Side-chain replacements in a nanobody against a Dyadobacter monooxygenase

The target is an antibiotic biosynthesis monooxygenase from Dyadobacter, possibly a single domain of the full protein.

Target sequence: MEPQPDNQIAFISKYLIPAASKAPFLERQQIAAAFIRKLDGLISSHAYERVTETGDTEYITIATWVSEESVGNAREAVNAENQRTGFNRAEMLQKLNIKMEPGLFREDRG

Starting nanobody (VHH) sequence: QVQLVESGGGLVQAGGSLRLSCAASGFDFEDNFMGWYRQAPGKQRELVAAIMRNGKPHYADFVKGRFTISRGNAKNTVYLQMNSLSVEDTAVYYCATNVAPPGDVYAGLYWGQGTQVTVSS

This is the structural model for those sequences.
């Protein structure tokens, strides 16, 4: 079977967010989502959540891109914007005790 | 409100050509991704071609140089020129764009009603 081309690539991030950290996380996530929405190559974006038995929030973002190239360009654009505004995402996640698991997934076209 | 209206589908013999058009309204056409997707019976909807805000096209591998996507920003219209059609191209073709609902920063896809393309052998 010939591999399908990467017509769509999903960048999926899973966050585990303590209850006290949810509001400040969502504020920054809204800013980040608004920024990537205007980047070339974004097909769609979604966010999902559930509250665990301990009161933490599992939060999942899915951004679908037309190609790996567009994901790479987006990563560079996000890094440049963060540098411009002085925002340090790793520092925020650490301060708020948020665990993050990013991943790049290919569309499974059956 | 977002509206996407496809046209140009129909019945064509293998090896033939069709030109699809999609008239768009209700959003800032120049600032949004535009794309063509297709769905054959029993299959998932799949990307055929996309055109970026800067006019850069992207094509699914199965297109193999046979199709050309373009946009006329003055007419708020996206086009798909389809050449060298084969029976595997038979599907409903949908125009799509990404728009965030008011008060939301996450952008989902909006679809037109679709236009049927049928390629006979």
């Amino acid at each position: 079977m010939e591999p399908q081309p990467d017509n769509q690539i999903a960048f999926i991030s899973k966050y585990l967010i303590p209850a006290a950290s949810k509001a400040p996380f969502l504020e920054r996530q809204q800013i980040a989502a608004a920024f990537i929405r205007k980047l070339d190559g974004l097909i769609s974006s979604h966010a999902y959540e559930r509250v665990t038995e301990t009161g933490d929030t599992e939060y999942i973002t899915i951004a679908t891109w037309v190609s790996e190239e567009s994901v790479g360009n987006a990563r560079e654009a996000v890094n440049a914007e963060n540098q411009r505004t002085g925002f340090n995402r790793a520092e925020m996640l650490q301060k708020l005790n948020i665990k993050m698991e990013p991943g790049l997934f290919r569309e499974d076209r059956g | 409100q977002v509206q996407l209206v496809e046209s140009g589908g129909g019945l064509v013999q293998a090896g033939g050509s069709l030109r699809l058009s999609c008239a768009a309204s209700g959003f800032d056409f120049e600032d949004n991704f535009m794309g063509w997707y297709r769905q054959a019976p029993g299959k998932q909807r799949e990307l055929v071609a996309a055109i970026m805000r800067n006019g850069k096209p992207h094509y699914a591998d199965f297109v193999k140089g046979r199709f050309t996507i373009s946009r006329g920003n003055a007419k708020n219209t996206v086009y798909l020129q389809m050449n060298s059609l084969s029976v595997e191209d038979t599907a409903v073709y949908y125009c799509a764009t990404n728009v965030a609902p008011p008060g939301d920063v996450y952008a989902g896809l909006y679809w037109g009603q679709g236009t049927q393309v049928t390629v006979s052998s």

The site comprises a helical face from Gln29 to Lys38, a loop around Asp40 and a strand from Ile43 to Ala47, together with residues including Tyr59, Val66 and Glu69. The binder's CDR3 lies against the helix and strand, CDR2 meets the loop, and CDR1 reaches target Ile43. Residues are numbered sequentially along each chain, not by an antibody scheme.

All structures here are computed models, and every outcome is a prediction from them rather than a measurement. Each candidate carries one replacement and is compared with the working design, the best sequence up to that point.

1. Gly108→Arg in CDR3 has a positive predicted effect and enters the working design. Glycine only grazes target Ser44, Ser45 and His46, and arginine makes merely marginal contact with His46 in this model, so the contacts do not account for the gain.

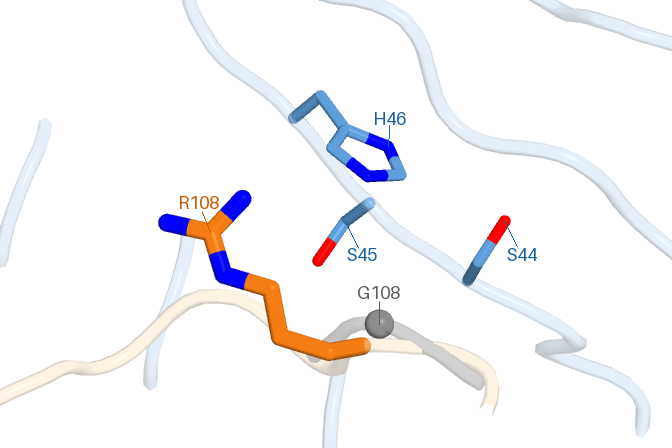
Gly108→Arg, with the old side chain in gray, the new one in orange, and target Ser44, Ser45 and His46 in blue. Dashes in these pictures mark polar contacts in a single prediction; the text goes by what most predictions agree on, which may be fewer bonds.

2. Tyr106→Asp in CDR3 is predicted to destabilize the complex severely. Tyrosine hydrogen-bonds to target Gln29 and Tyr59 while resting against Ala33, Ser45, His46 and Ala47. With aspartate, the binder cannot be placed reliably. A short, charged side chain probably cannot substitute for a ring that bridges helix and strand.

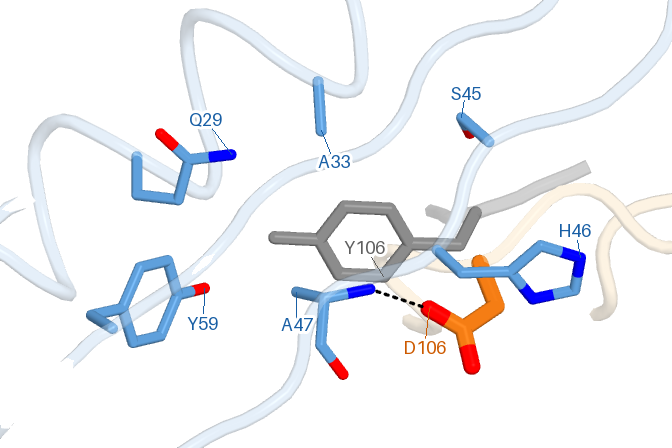
Tyr106→Asp among target Gln29, Ala33, Ser45, His46, Ala47 and Tyr59.

3. With Phe33→Pro in CDR1, the modelled interface deteriorates sharply. Phenylalanine lies against target Ile43, whereas the proline variant has no dependable binding geometry. Loss of hydrophobic contact may be responsible, as may the constraint proline places on the backbone.

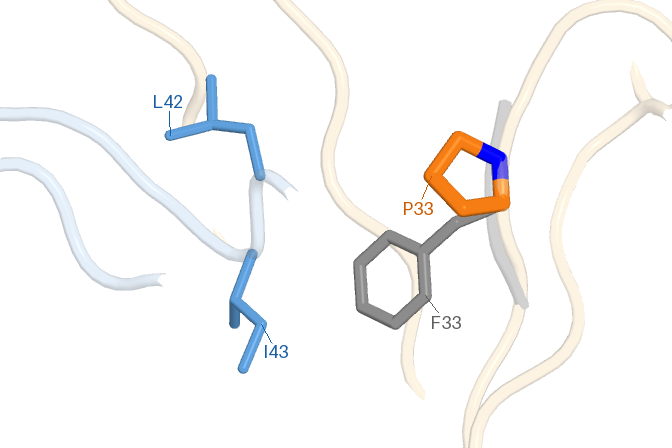
Phe33→Pro, overlaid on the earlier design's pose, beside target Leu42 and Ile43.

4. Asp104→Gln in CDR3 is inferior by the score. Aspartate just brushes target Arg37; glutamine hydrogen-bonds to it through its own backbone, and binder Arg108 settles against target His46. These added contacts leave the decline unexplained, and aspartate stays.

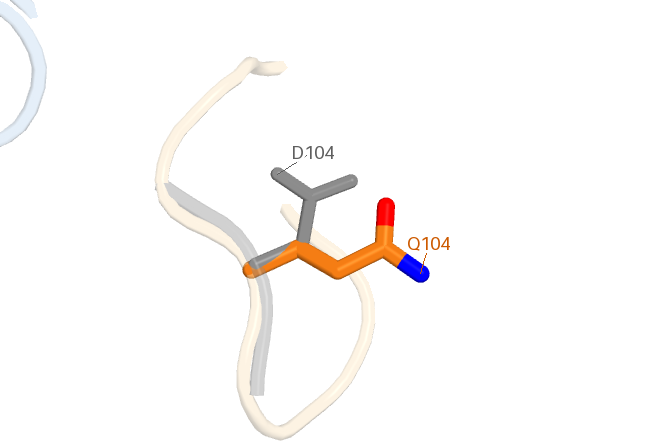
Asp104→Gln, with no target residue near enough to be drawn.

5. The predicted effect of Tyr106→Asn is strongly negative. The tyrosine's ring packing and its bonds to target Gln29 and Tyr59 give way to a complex too uncertain to interpret. Since neutral asparagine fares much like aspartate, negative charge alone is unlikely to explain either result.

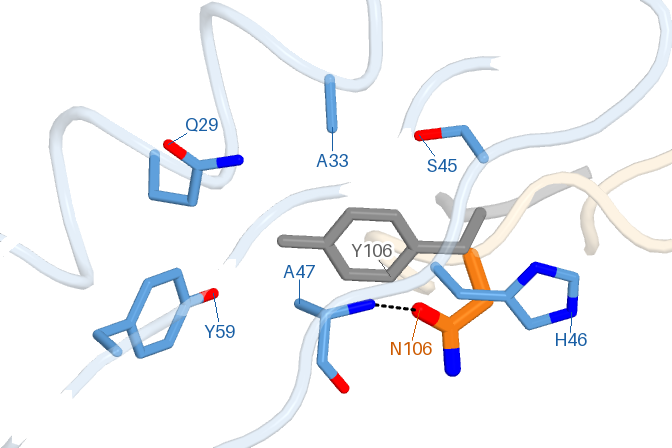
Tyr106→Asn with target Gln29, Ala33, Tyr59 and the strand from Ser45 to Ala47.

6. Asn54→Ser in CDR2 is predicted to stabilize the complex and is carried forward. Asparagine hydrogen-bonds to target Asp40; serine keeps such a bond and adds one from its backbone. The shorter side chain may let the loop approach the acidic residue more closely.

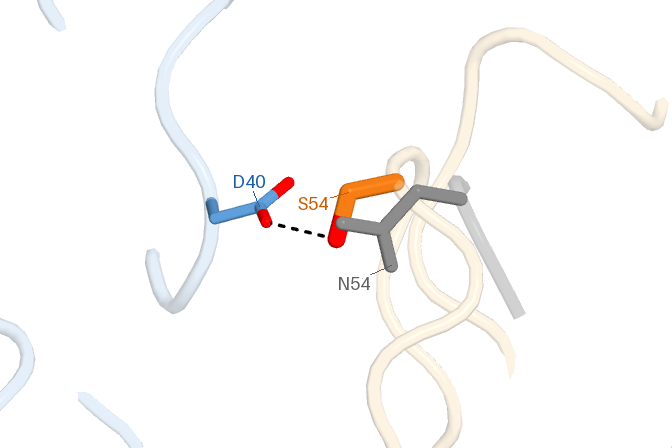
Asn54→Ser next to target Asp40.

7. Leu109→Trp in CDR3 is far inferior by the score. Leucine makes a nonpolar contact with target Ile43, and tryptophan leaves the binder without a trustworthy placement. Both are hydrophobic, which suggests that the size or shape of the indole is the difficulty.

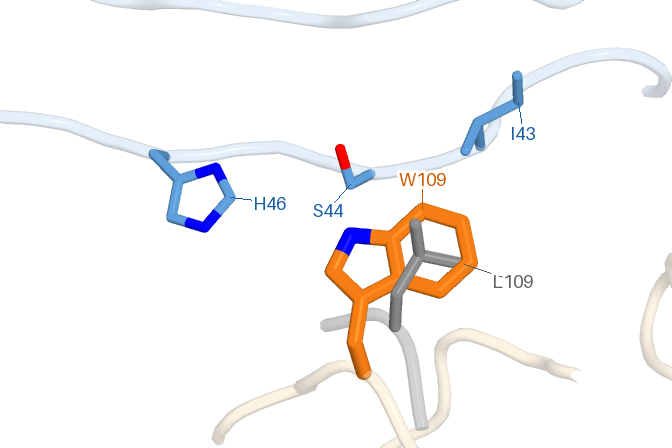
Leu109→Trp, superimposed on the earlier design's pose, with target Ile43, Ser44 and His46.

8. The modelled interface deteriorates with Tyr106→Lys. Lysine still lies along target Ser45, His46 and Ala47, but lacks the tyrosine's contact with Ala33 and its bonds to Gln29 and Tyr59. Its aliphatic stem plausibly mimics part of the ring. In the framework, binder Leu47 leaves target Gln8, and binder Asp61 meets the like-charged target Asp6.

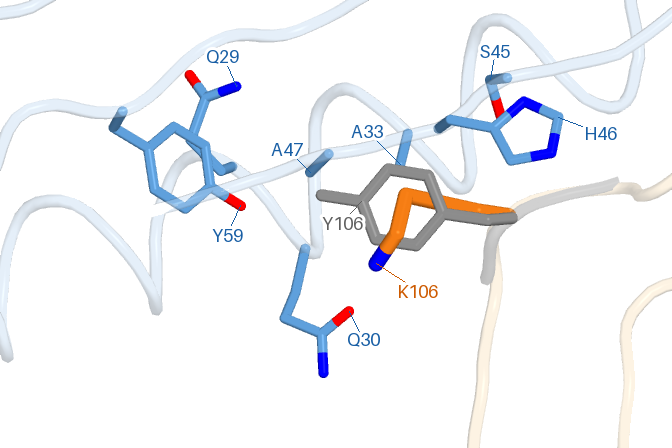
Tyr106→Lys amid target residues including Gln29, Ala33, Ser45, His46 and Tyr59.

9. Arg108→Leu has a negative predicted effect. In the current model of the working design, arginine hydrogen-bonds to the backbone of target Ser45 and leans on His46, whereas leucine only skims both. A long side chain able to donate hydrogen bonds appears to suit this strand better than leucine or glycine.

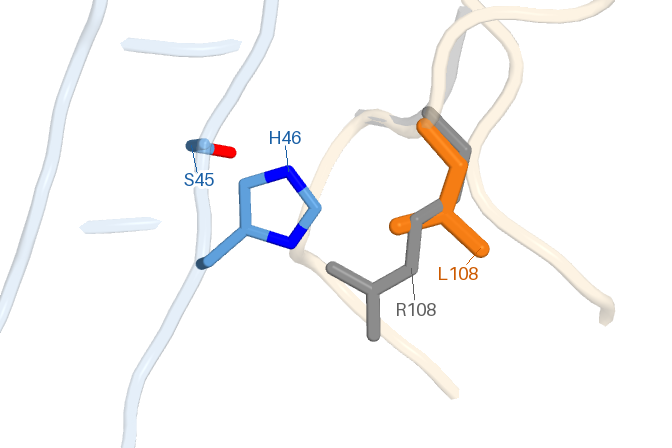
Arg108→Leu beside target Ser45 and His46.

10. Val105→Gln in CDR3 is essentially neutral by the score, so valine is retained. Both residues sit against target Gln30, Ala33 and Ala34. Glutamine adds a backbone hydrogen bond to Gln30 and a side-chain bond to Arg37, and binder Asp104 also bonds to target Gln30. Losses elsewhere may cancel these gains: binder Tyr106 and His58 give up their bonds to target Gln29 and Val66, respectively, and binder Leu47 parts from target Gln8.

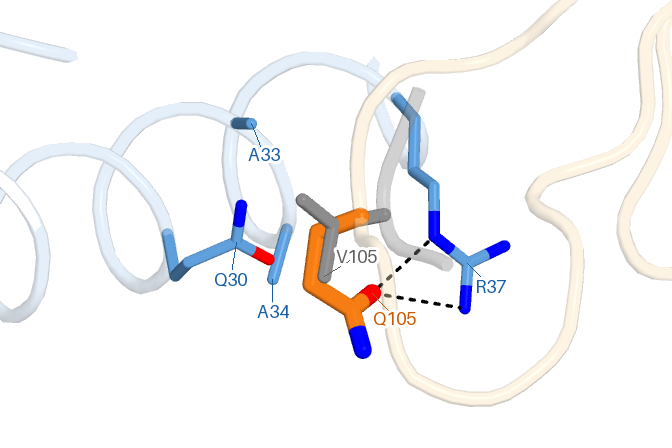
Val105→Gln with target Gln30, Ala33, Ala34 and Arg37.

11. Ala107→His in CDR3 is predicted to destabilize the complex greatly. Like alanine, histidine contacts target Arg37 and bonds through its backbone to Ser45. However, binder Ala100 loses contact with target Arg37, and binder Asp61 approaches the similarly acidic target Asp6. Crowding by the ring is possible, although these modest shifts do not fully explain so large a penalty.

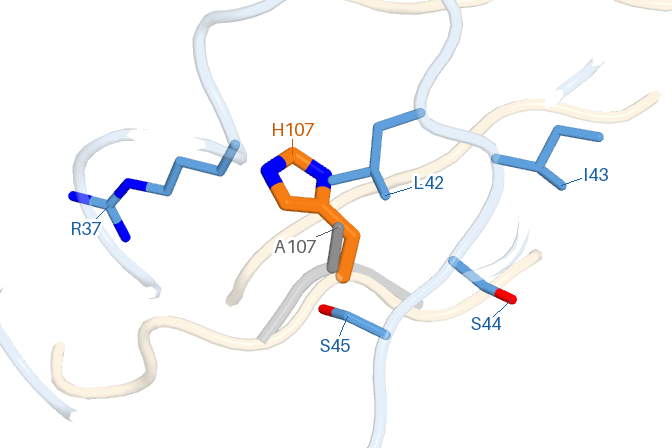
Ala107→His near target Arg37 and the segment from Leu42 to Ser45.

12. For Tyr106→Pro, the predicted effect is negative. Of the tyrosine's hydrogen bonds and packing, only a glancing contact with target Ser45 remains. Binder Asn98 also stops packing against target Ile43, and binder Val105 against target Ala34. The contacts do not show why proline, like lysine, costs less than aspartate or asparagine; perhaps short polar groups are especially unwelcome here.

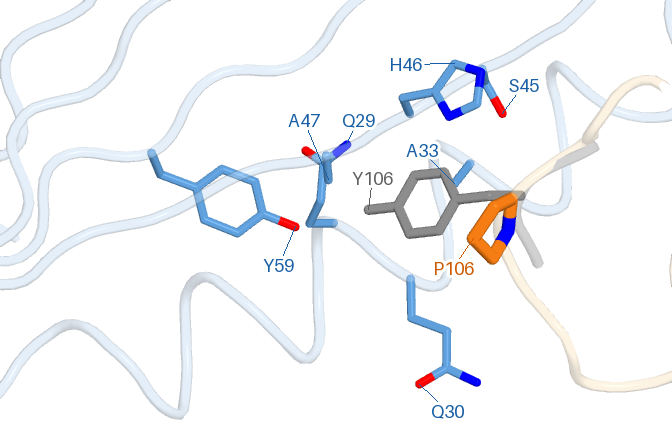
Tyr106→Pro with target residues including Gln29, Ala33, Ser45, Ala47 and Tyr59.

13. With Asp104→Ser, the modelled interface improves, and the replacement joins the working design. Aspartate scarcely reaches target Arg37, and serine has no persistent partner on the target. Elsewhere, binder framework Gln44 gains hydrogen bonding and packing with target Arg109. The binder meanwhile loses the packing of Leu47 against target Gln8 and of Asn98 against target Ile43, as well as the His58 bond to the backbone of target Val66. Glutamine also removes the charge yet is inferior, so the benefit may be an indirect effect of serine's small size on the loop.

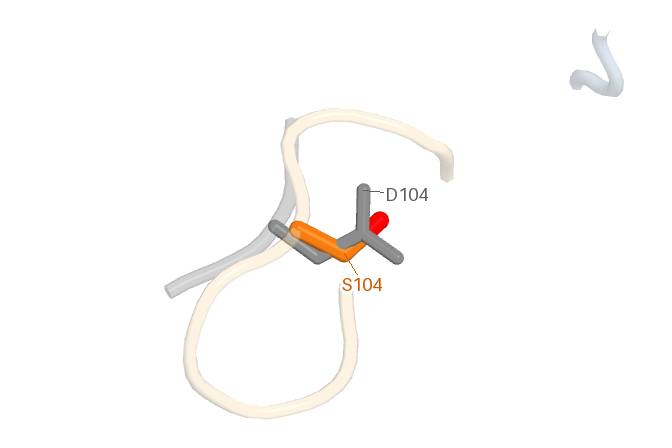
Asp104→Ser, with no target residue within drawing distance.

14. Leu109→Trp, now tested with Ser104 present, has a strongly negative predicted effect. The leucine contact with target Ile43 again gives way to an unreliable model, strengthening the inference that this position cannot accommodate so much bulk.

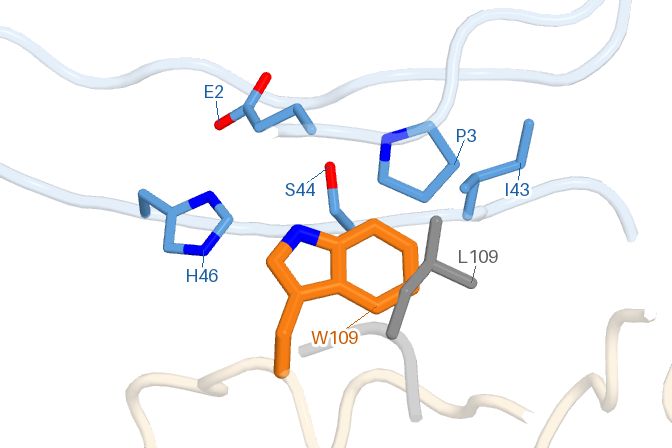
Leu109→Trp with target Glu2, Pro3, Ile43, Ser44 and His46.

15. Arg53→Ser in CDR2 is inferior by the score. Arginine lies along target Lys38 and hydrogen-bonds to its backbone, while serine makes only faint contact with Asp40. Binder Ser54 also loses its backbone bond to target Asp40. Arginine's reach probably helps to hold CDR2 at the end of the helix.

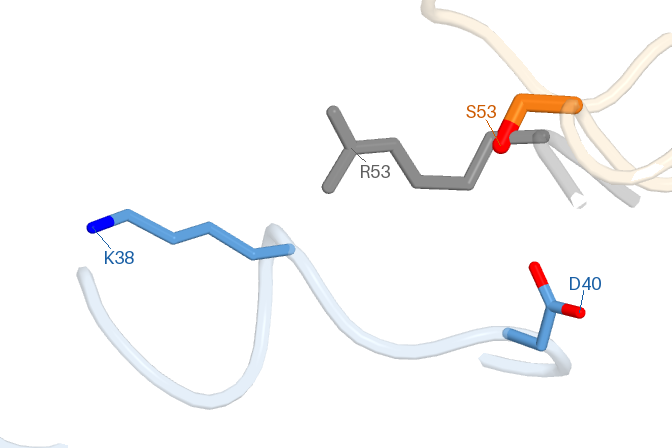
Arg53→Ser beside target Lys38 and Asp40.

16. Asn98→Tyr in CDR3 is predicted to be highly destabilizing to the complex. Asparagine hydrogen-bonds to the backbone of target Leu42 and Ile43, but no credible arrangement emerges with tyrosine. A compact amide likely fits against the main chain where an aromatic ring cannot.

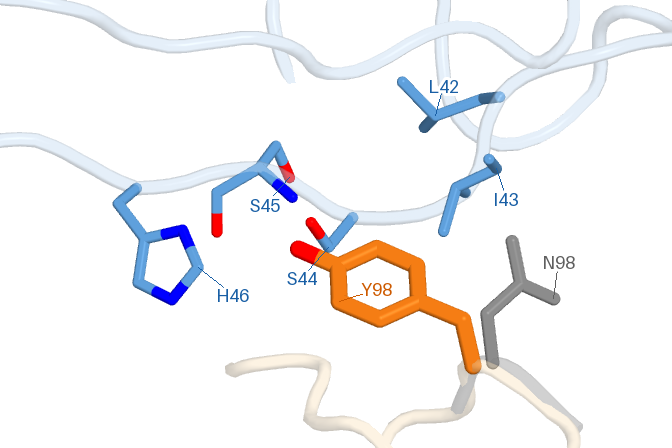
Asn98→Tyr, placed on the earlier design's pose, alongside target Leu42 to His46.

The best design overall is candidate 13, which combines Gly108→Arg, Asn54→Ser and Asp104→Ser. It is far superior to the starting sequence by the score, and its interface is modelled with confidence.

Final sequence: QVQLVESGGGLVQAGGSLRLSCAASGFDFEDNFMGWYRQAPGKQRELVAAIMRSGKPHYADFVKGRFTISRGNAKNTVYLQMNSLSVEDTAVYYCATNVAPPGSVYARLYWGQGTQVTVSS

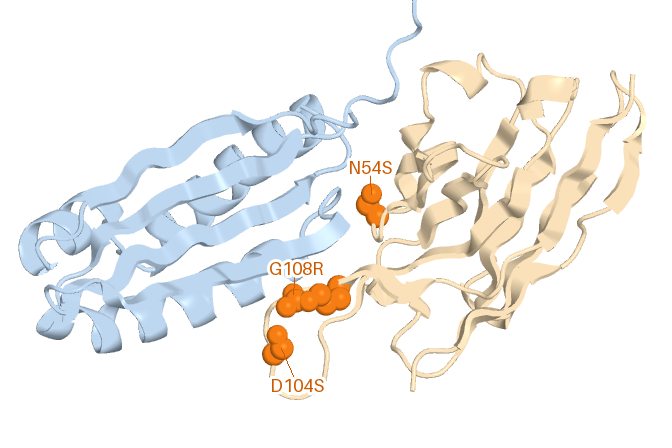
The whole final complex, with the target in pale blue, the binder in pale orange and the side chains that differ from the start as orange spheres.

Against this target, the predictions favor a CDR3 that spans helix and strand. Binder Tyr106 supplies both an aromatic surface and a hydrogen-bonding tip, small Ala107 pairs its backbone with target Ser45, and compact Asn98 and long Arg108 bond to the target's main chain. Binder Phe33 and Leu109 provide hydrophobic cover for target Ile43. In CDR2, the models prefer a long Arg53 reaching target Lys38 and a small, polar Ser54 at target Asp40. Serine is also preferred at binder position 104, while position 105 accepts valine or glutamine.

The predictions most strongly disfavor added bulk at binder positions 98, 107 and 109, proline at 33, and short polar residues at 106. Extra hydrogen bonds alone do not ensure a predicted gain, as glutamine at 104 and 105 illustrates.